The target is the SMODS-associated and fused to various effectors domain-containing protein from Methanobacterium.

Target sequence: MITLVTNIENSHFEEALTKTKAQKVVFVYEYLDDKDKFKTLFSDLDLPGDHELEYHHQSPDDLKIASEQLKKILSITFNESSDIYFALKPGALGLHILEAAKEFDIKSIKRIYVIQGDKLDDFKACVW

Starting minibinder sequence: MEEEEDREQYRKFMKMMLEIVVQAFKELKEKVEKNPDLSEEEKEEFIEKMEKLLEELEKYVEENDYEEFEKTVRRIVRLRESVLQ

All structures and binding effects here are model predictions, so experiments might show something different.

## M16Y

The binder's M16, in helix 1, rests against target V114 and F123. Hypothetically, would M16Y make binding worse or better?

Far worse, by prediction. The mutant cannot be placed reliably on the target, so we can only infer that a rigid aromatic ring fits poorly where flexible methionine sat. The starting design remains the parent sequence, on which the next mutant is built.

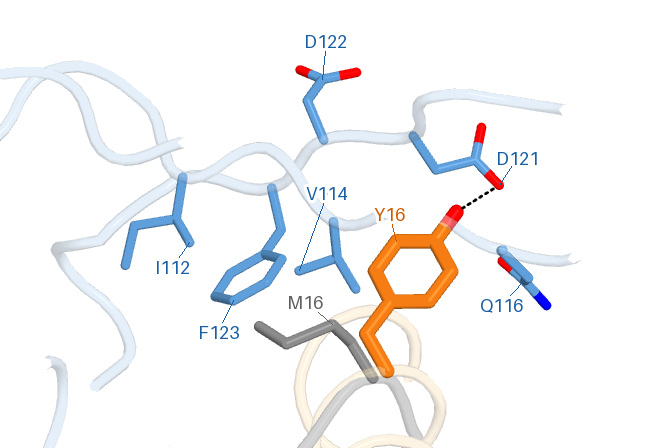
M16Y, with the old side chain gray, the new one orange, and target residues including V114 and F123 blue. Each close-up shows one of several predicted models, with close polar atoms joined by dashes; the text goes by what most predictions agree on, which may be fewer bonds.

## F13Y+M16L

One turn from M16, the binder's F13 touches target A125, C126 and W128. Does F13Y+M16L bind less or more avidly than the parent sequence?

More avidly, the model says, and it becomes the parent sequence. Y13 meets target F123, V127 and W128, while L16 keeps methionine's partners and adds target Q116, D121 and D122. The binder's K12 also gains a salt bridge to target D121. The helix probably sits better here, though neither mutation can take sole credit.

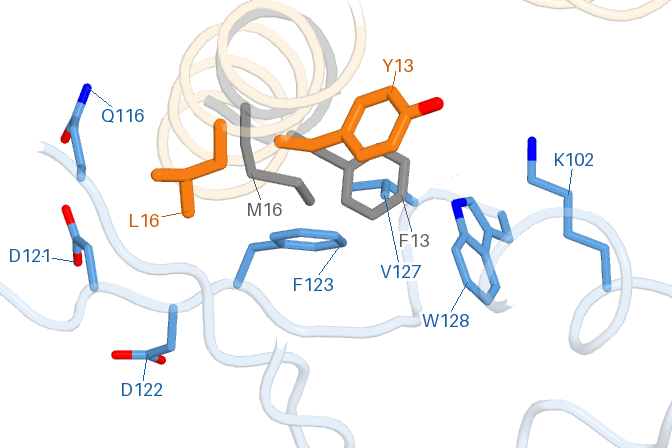
F13Y+M16L beside target Q116, D121, F123, V127 and W128.

## Y10K+V21A

In helix 1, the binder's Y10 touches target V127, and its V21 touches target L95. Can you identify the impact of Y10K+V21A on binding strength?

Predicted strength decreases, and the parent sequence stays. K10 still reaches V127, but A21 has no lasting contact. Alanine may be too short to cover L95, although losing the ring at position 10 could also matter.

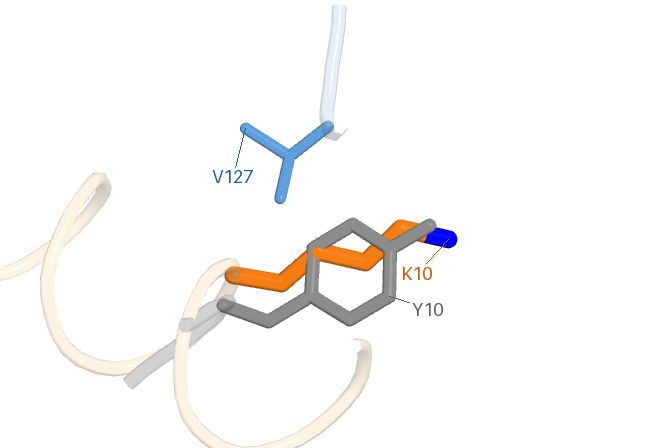
Y10K beside target V127.

## Y13V

The binder's Y13 lies against target F123, V127 and W128. Would Y13V make a worse binder or a better one?

Worse, in the model, so tyrosine stays. Valine retains F123 and V127 but misses W128, and the binder's Q9 loses its hydrogen bond to the backbone of target K124. A small, branched side chain seems unable to span this largely aromatic patch.

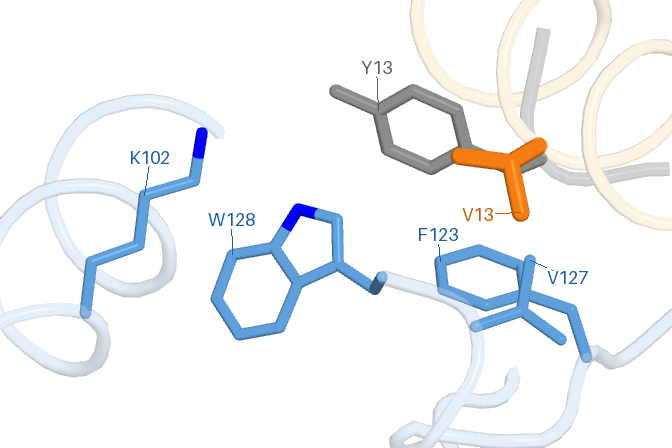
Y13V with target F123, V127 and W128.

## E27D+E81I

The binder's E27, in helix 1, touches target G91 and hydrogen-bonds to the backbone of A92. Its E81, in helix 3, touches target L63. Would you expect E27D+E81I to bind less or more avidly?

Less avidly, by prediction, and neither mutation is kept. D27 preserves the hydrogen bond but loses G91, while I81 finds no steady partner. Aspartate's shorter reach may be costly, but the effects cannot be separated here.

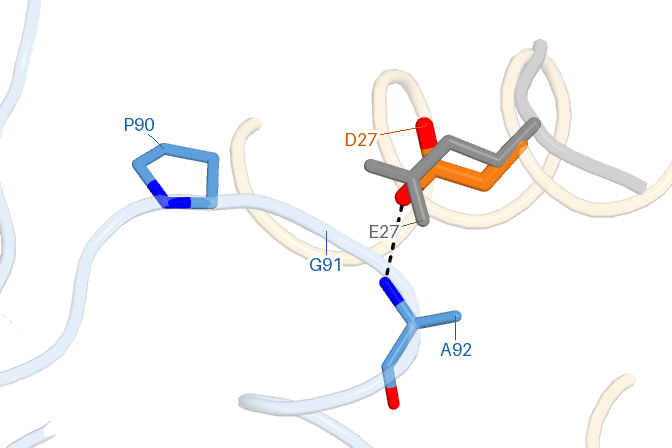
E27D near target P90, G91 and A92.

## E27R+Y66F

Like E27 at target A92, the binder's Y66 in helix 3 hydrogen-bonds to target backbone, at V127. What does E27R+Y66F do to binding strength?

Computed strength falls sharply, and the pair is dropped. No dependable pose emerges to explain why. Arginine reverses the charge and phenylalanine removes a hydroxyl, so either or both could be disruptive.

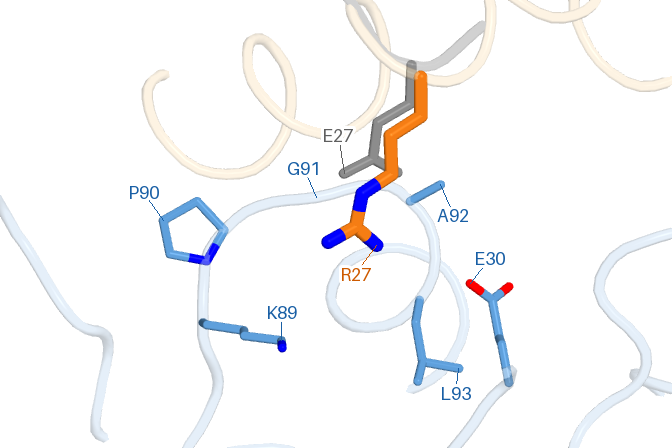
E27R laid onto the parent's pose, near target K89, G91 and A92.

## K12G

The binder's K12, in helix 1, forms a salt bridge with target D121 and a hydrogen bond to the backbone of D122. Is binding worse or better with K12G?

It is predicted to be far worse, so lysine stays. Glycine makes no lasting contact, and the binder's Q9 lets go of target K124. Losing the charge pair probably hurts, and glycine may also loosen the helix.

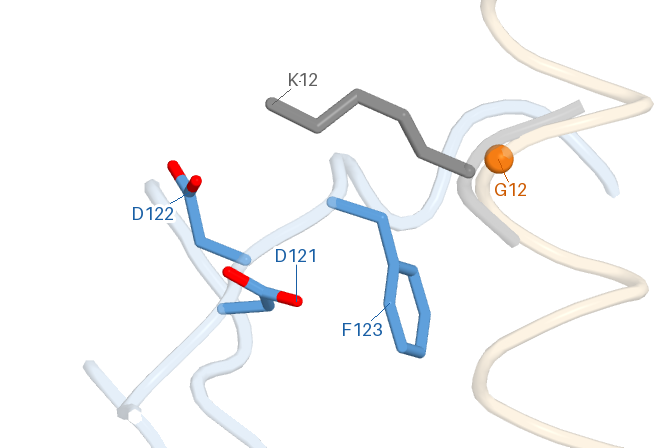
K12G beside target D121, D122 and F123.

## R80Q

In helix 3, the binder's R80 leans on target L63. Can you tell me whether R80Q binds less or more avidly?

More avidly, according to the model, and R80Q joins the parent sequence. Q80 hydrogen-bonds to target H96. Further hydrogen bonds appear from binder Y13 to target W128, from binder E19 to target Q116, and between the backbones of binder L84 and target L63. The shorter, neutral amide seems to suit the histidine and may let the whole binder settle.

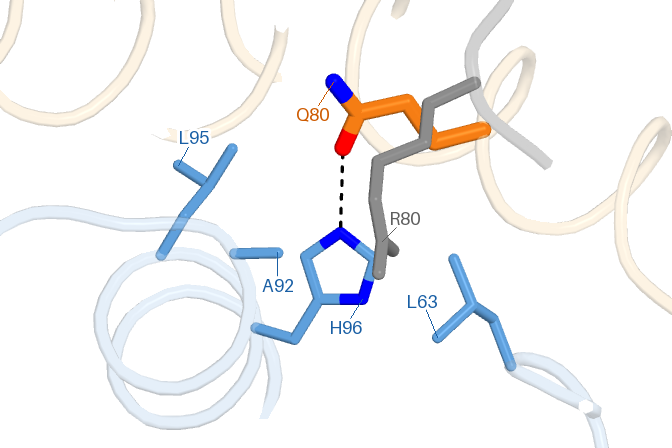
R80Q with target L63, A92, L95 and H96.

## L84N

The binder's L84, in the loop after helix 3, nestles against target L63, their backbones hydrogen-bonded. How does L84N affect binding strength?

Predicted strength decreases greatly, and leucine is retained. N84 still touches L63, but the backbone bond goes, as does the contact between binder E81 and L63. A polar amide is probably a poor companion for this greasy side chain.

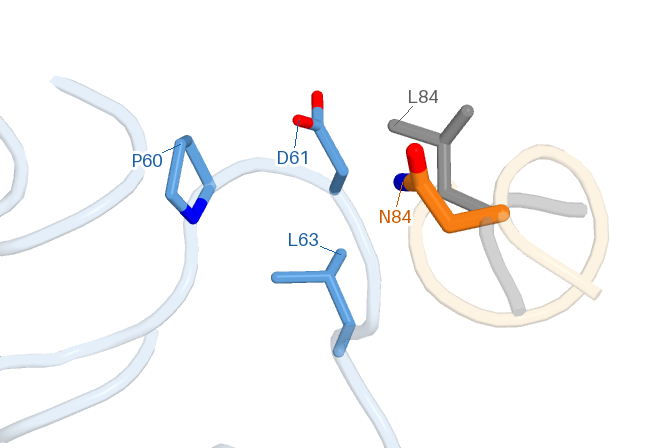
L84N near target P60, D61 and L63.

## Y13E+Q23L

The binder's Y13 touches target F123, V127 and W128, hydrogen-bonding to the last. Farther along helix 1, Q23 meets target P90 and G91. Would Y13E+Q23L worsen binding or improve it?

Modelled binding is far worse, and the parent sequence stands. E13 keeps F123 and bonds to the backbone of target K124, but abandons V127 and W128. L23 keeps only P90, and the binder's K12 loses its salt bridge. A charge on the hydrophobic patch is a plausible cause, though Q23L may contribute.

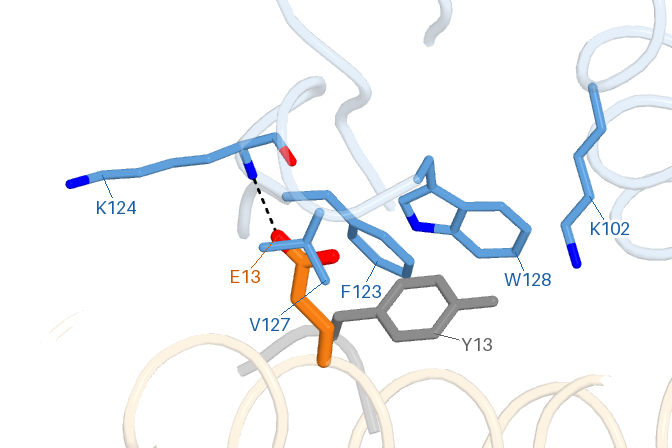
Y13E with target F123, K124, V127 and W128.

## I20P

Midway along helix 1, the binder's I20 sits among target P90, L95 and V114. Does the I20P mutant bind less or more avidly?

Far less avidly, by prediction, so it is set aside. Proline reaches only P90. It offers less hydrophobic bulk and, lacking a backbone amide hydrogen, probably distorts the helix.

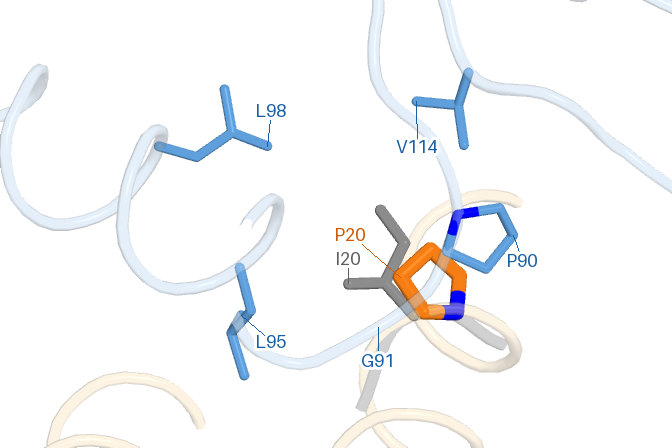
I20P among target P90, L95 and V114.

## Y10I+E81T

The binder's Y10 touches target V127, while its E81 touches target L63 and hydrogen-bonds to S67. What is the impact of Y10I+E81T?

Predicted binding strength is essentially unaffected, and the parent sequence is kept. I10 and T81 maintain the contacts with V127 and L63, although the S67 bond disappears, as does the bond from binder Y13 to target W128. Both positions appear to tolerate some change.

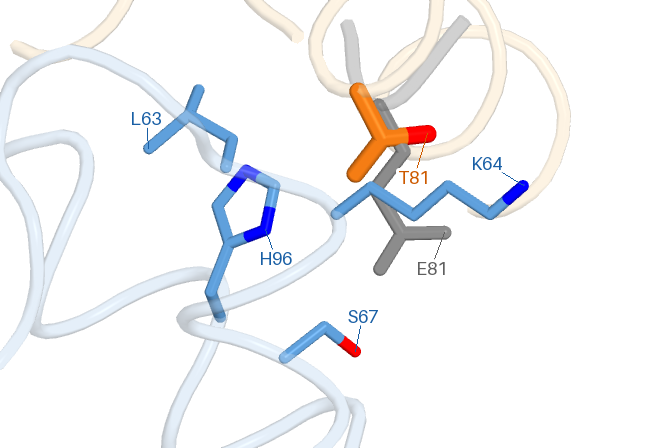
E81T near target L63, K64, S67 and H96.

## E27F

The binder's E27 lies against target G91 and bonds to the backbone of A92. Would E27F alone make binding worse or better?

Far worse, the model predicts, so glutamate stays. F27 only grazes target Y31 and A92, the binder changes position, and other helix 1 contacts break. The likely trouble is a bulky ring that cannot replace the carboxylate's hydrogen bond.

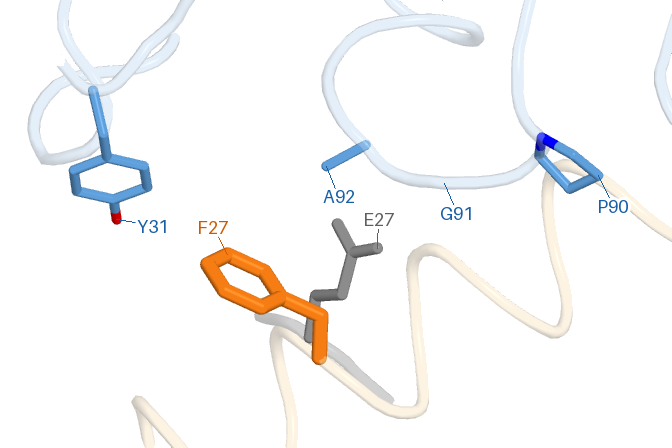
E27F with target Y31, G91 and A92.

## Y66F+E70L

The binder's Y66 touches target V127 and bonds to its backbone. One turn on, E70 forms a salt bridge with target K102, close to the like-charged target E99. Will Y66F+E70L bind less or more avidly?

Much less avidly, by prediction, and both mutations are discarded. Without a trustworthy pose, the cause is uncertain. Leucine cannot form the salt bridge, but Y66F also featured in an earlier mutant that could not be placed.

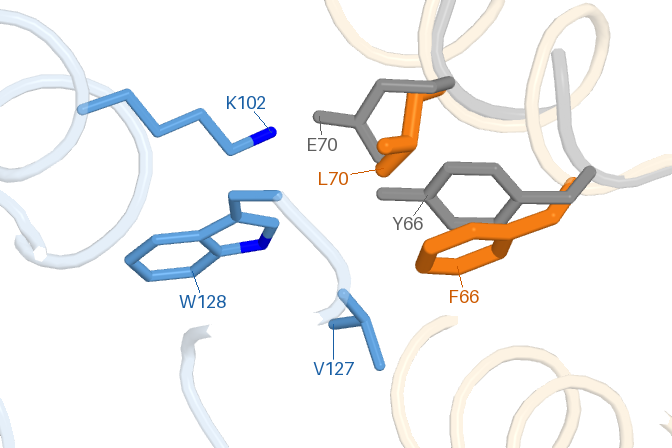
Y66F+E70L laid onto the parent's pose, near target K102, V127 and W128.

## E27T+Y66W

The binder's E27 and Y66 hold the target backbone at A92 and V127, respectively. What happens to binding strength with E27T+Y66W?

Computed strength drops steeply, leaving the parent sequence in place. Neither new residue keeps a steady contact, the binder moves, and its Y10 and Y13 leave V127. Threonine may be too short, tryptophan too large, or both.

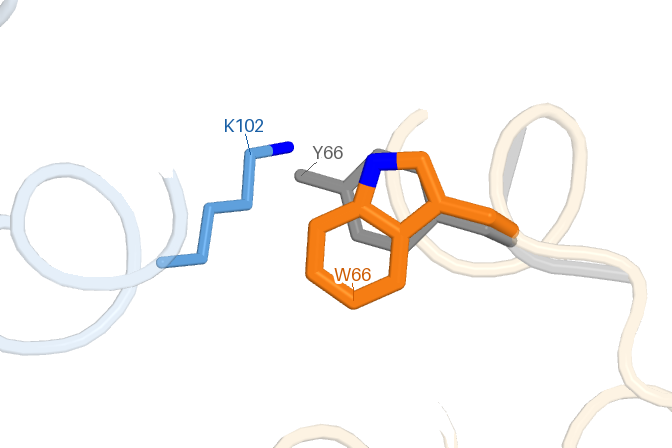
Y66W near target K102, with the parent laid onto the mutant's pose.

## Q23W+E27N

The binder's Q23 touches target P90 and G91, and its E27 engages target G91 and A92. Hypothetically, is Q23W+E27N worse or better?

Far worse, in the prediction, and it is not carried forward. The model finds no convincing arrangement. Tryptophan might crowd this target loop, while asparagine lacks glutamate's reach and charge.

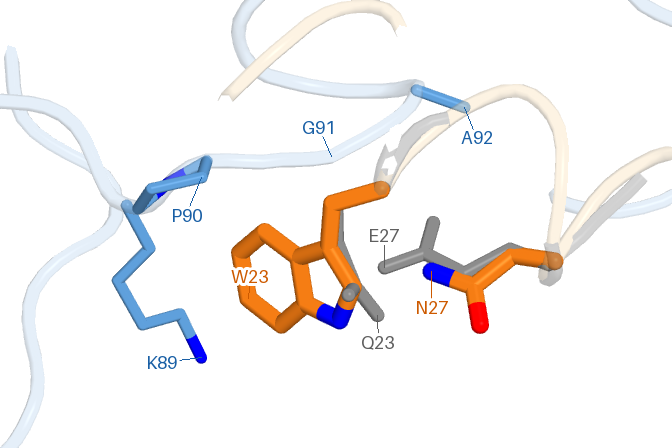
Q23W+E27N laid onto the parent's pose, beside target P90, G91 and A92.

## Y66L+E81I

The binder's Y66 both touches and hydrogen-bonds to target V127, and its E81 touches target L63 and bonds to S67. Would you say Y66L+E81I binds less or more avidly?

More avidly, by prediction, making it the new parent sequence. L66 still touches V127, so tyrosine's hydrogen bond appears dispensable. I81 meets target L63, K64 and H96, and the binder's M17, A24 and Q85 gain contacts with target L98, L95 and K64, respectively.

Better hydrophobic packing is a likely reason, though neither mutation is tested alone. Recall that I81 found no partner alongside E27D, before R80Q was adopted: its value may depend on the surrounding sequence.

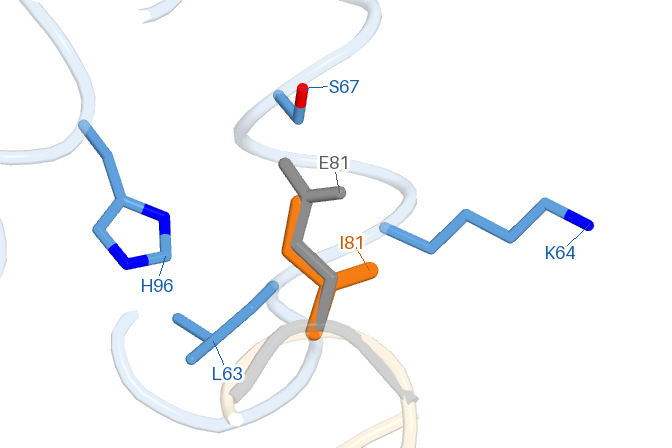
E81I with target L63, K64, S67 and H96.

## L16N+M50L

The binder's L16 touches target Q116, D121 and F123, whereas its M50, in helix 2, has no lasting target contact. Can you identify the impact of L16N+M50L?

Predicted binding strength decreases greatly, and the parent sequence holds. N16 retains only F123, L50 stays off the target, and binder Y13 loses its contact with target V127 and its bond to W128. Polarity at position 16 is the likelier cause, although M50L could affect the fold.

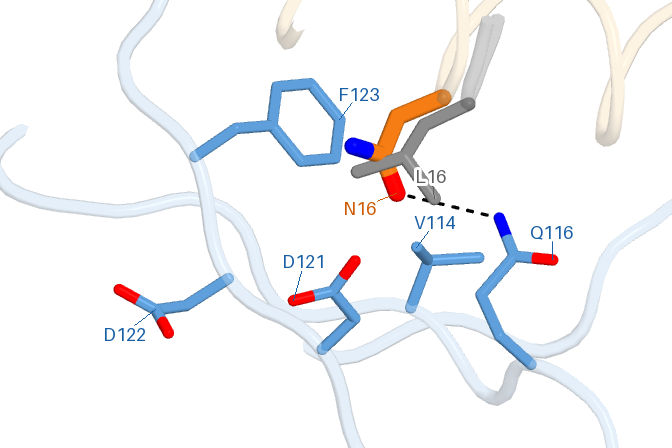
L16N beside target Q116, D121 and F123.

## What this target wants

The best design carries F13Y+M16L+Y66L+R80Q+E81I and is predicted to bind far better than the start.

Final sequence: MEEEEDREQYRKYMKLMLEIVVQAFKELKEKVEKNPDLSEEEKEEFIEKMEKLLEELEKYVEENDLEEFEKTVRRIVRLQISVLQ

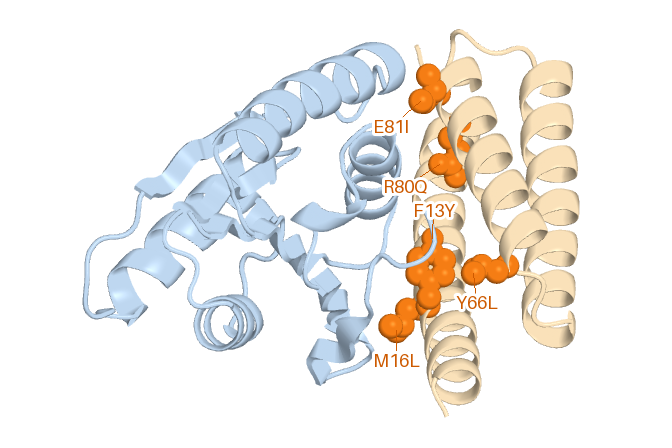
The final complex, with the target pale blue, the binder pale orange and the side chains that differ from the start as orange spheres.

Along binder helix 1, the predictions favor a hydrophobic face: an aromatic residue at 13 for target F123, V127 and W128, leucine at 16 beside target F123, and isoleucine at 20 for target P90, L95 and V114. Charged residues flank that face, with lysine at 12 pairing with target D121 and glutamate at 27 reaching the backbone of target A92.

In helix 3 and the following loop, they favor glutamine at 80 for target H96, leucine at 84 for target L63, and leucine at 66 together with isoleucine at 81. Glutamate at 70, opposite target K102, seems worth keeping, though it is never changed alone.

The predictions argue against glycine at 12, proline at 20, a small or acidic residue at 13, tyrosine or asparagine at 16, and asparagine at 84. Every mutant that replaces E27 also fares worse, as do those with phenylalanine or tryptophan at 66. Where these warnings rest on paired mutations, they are less certain.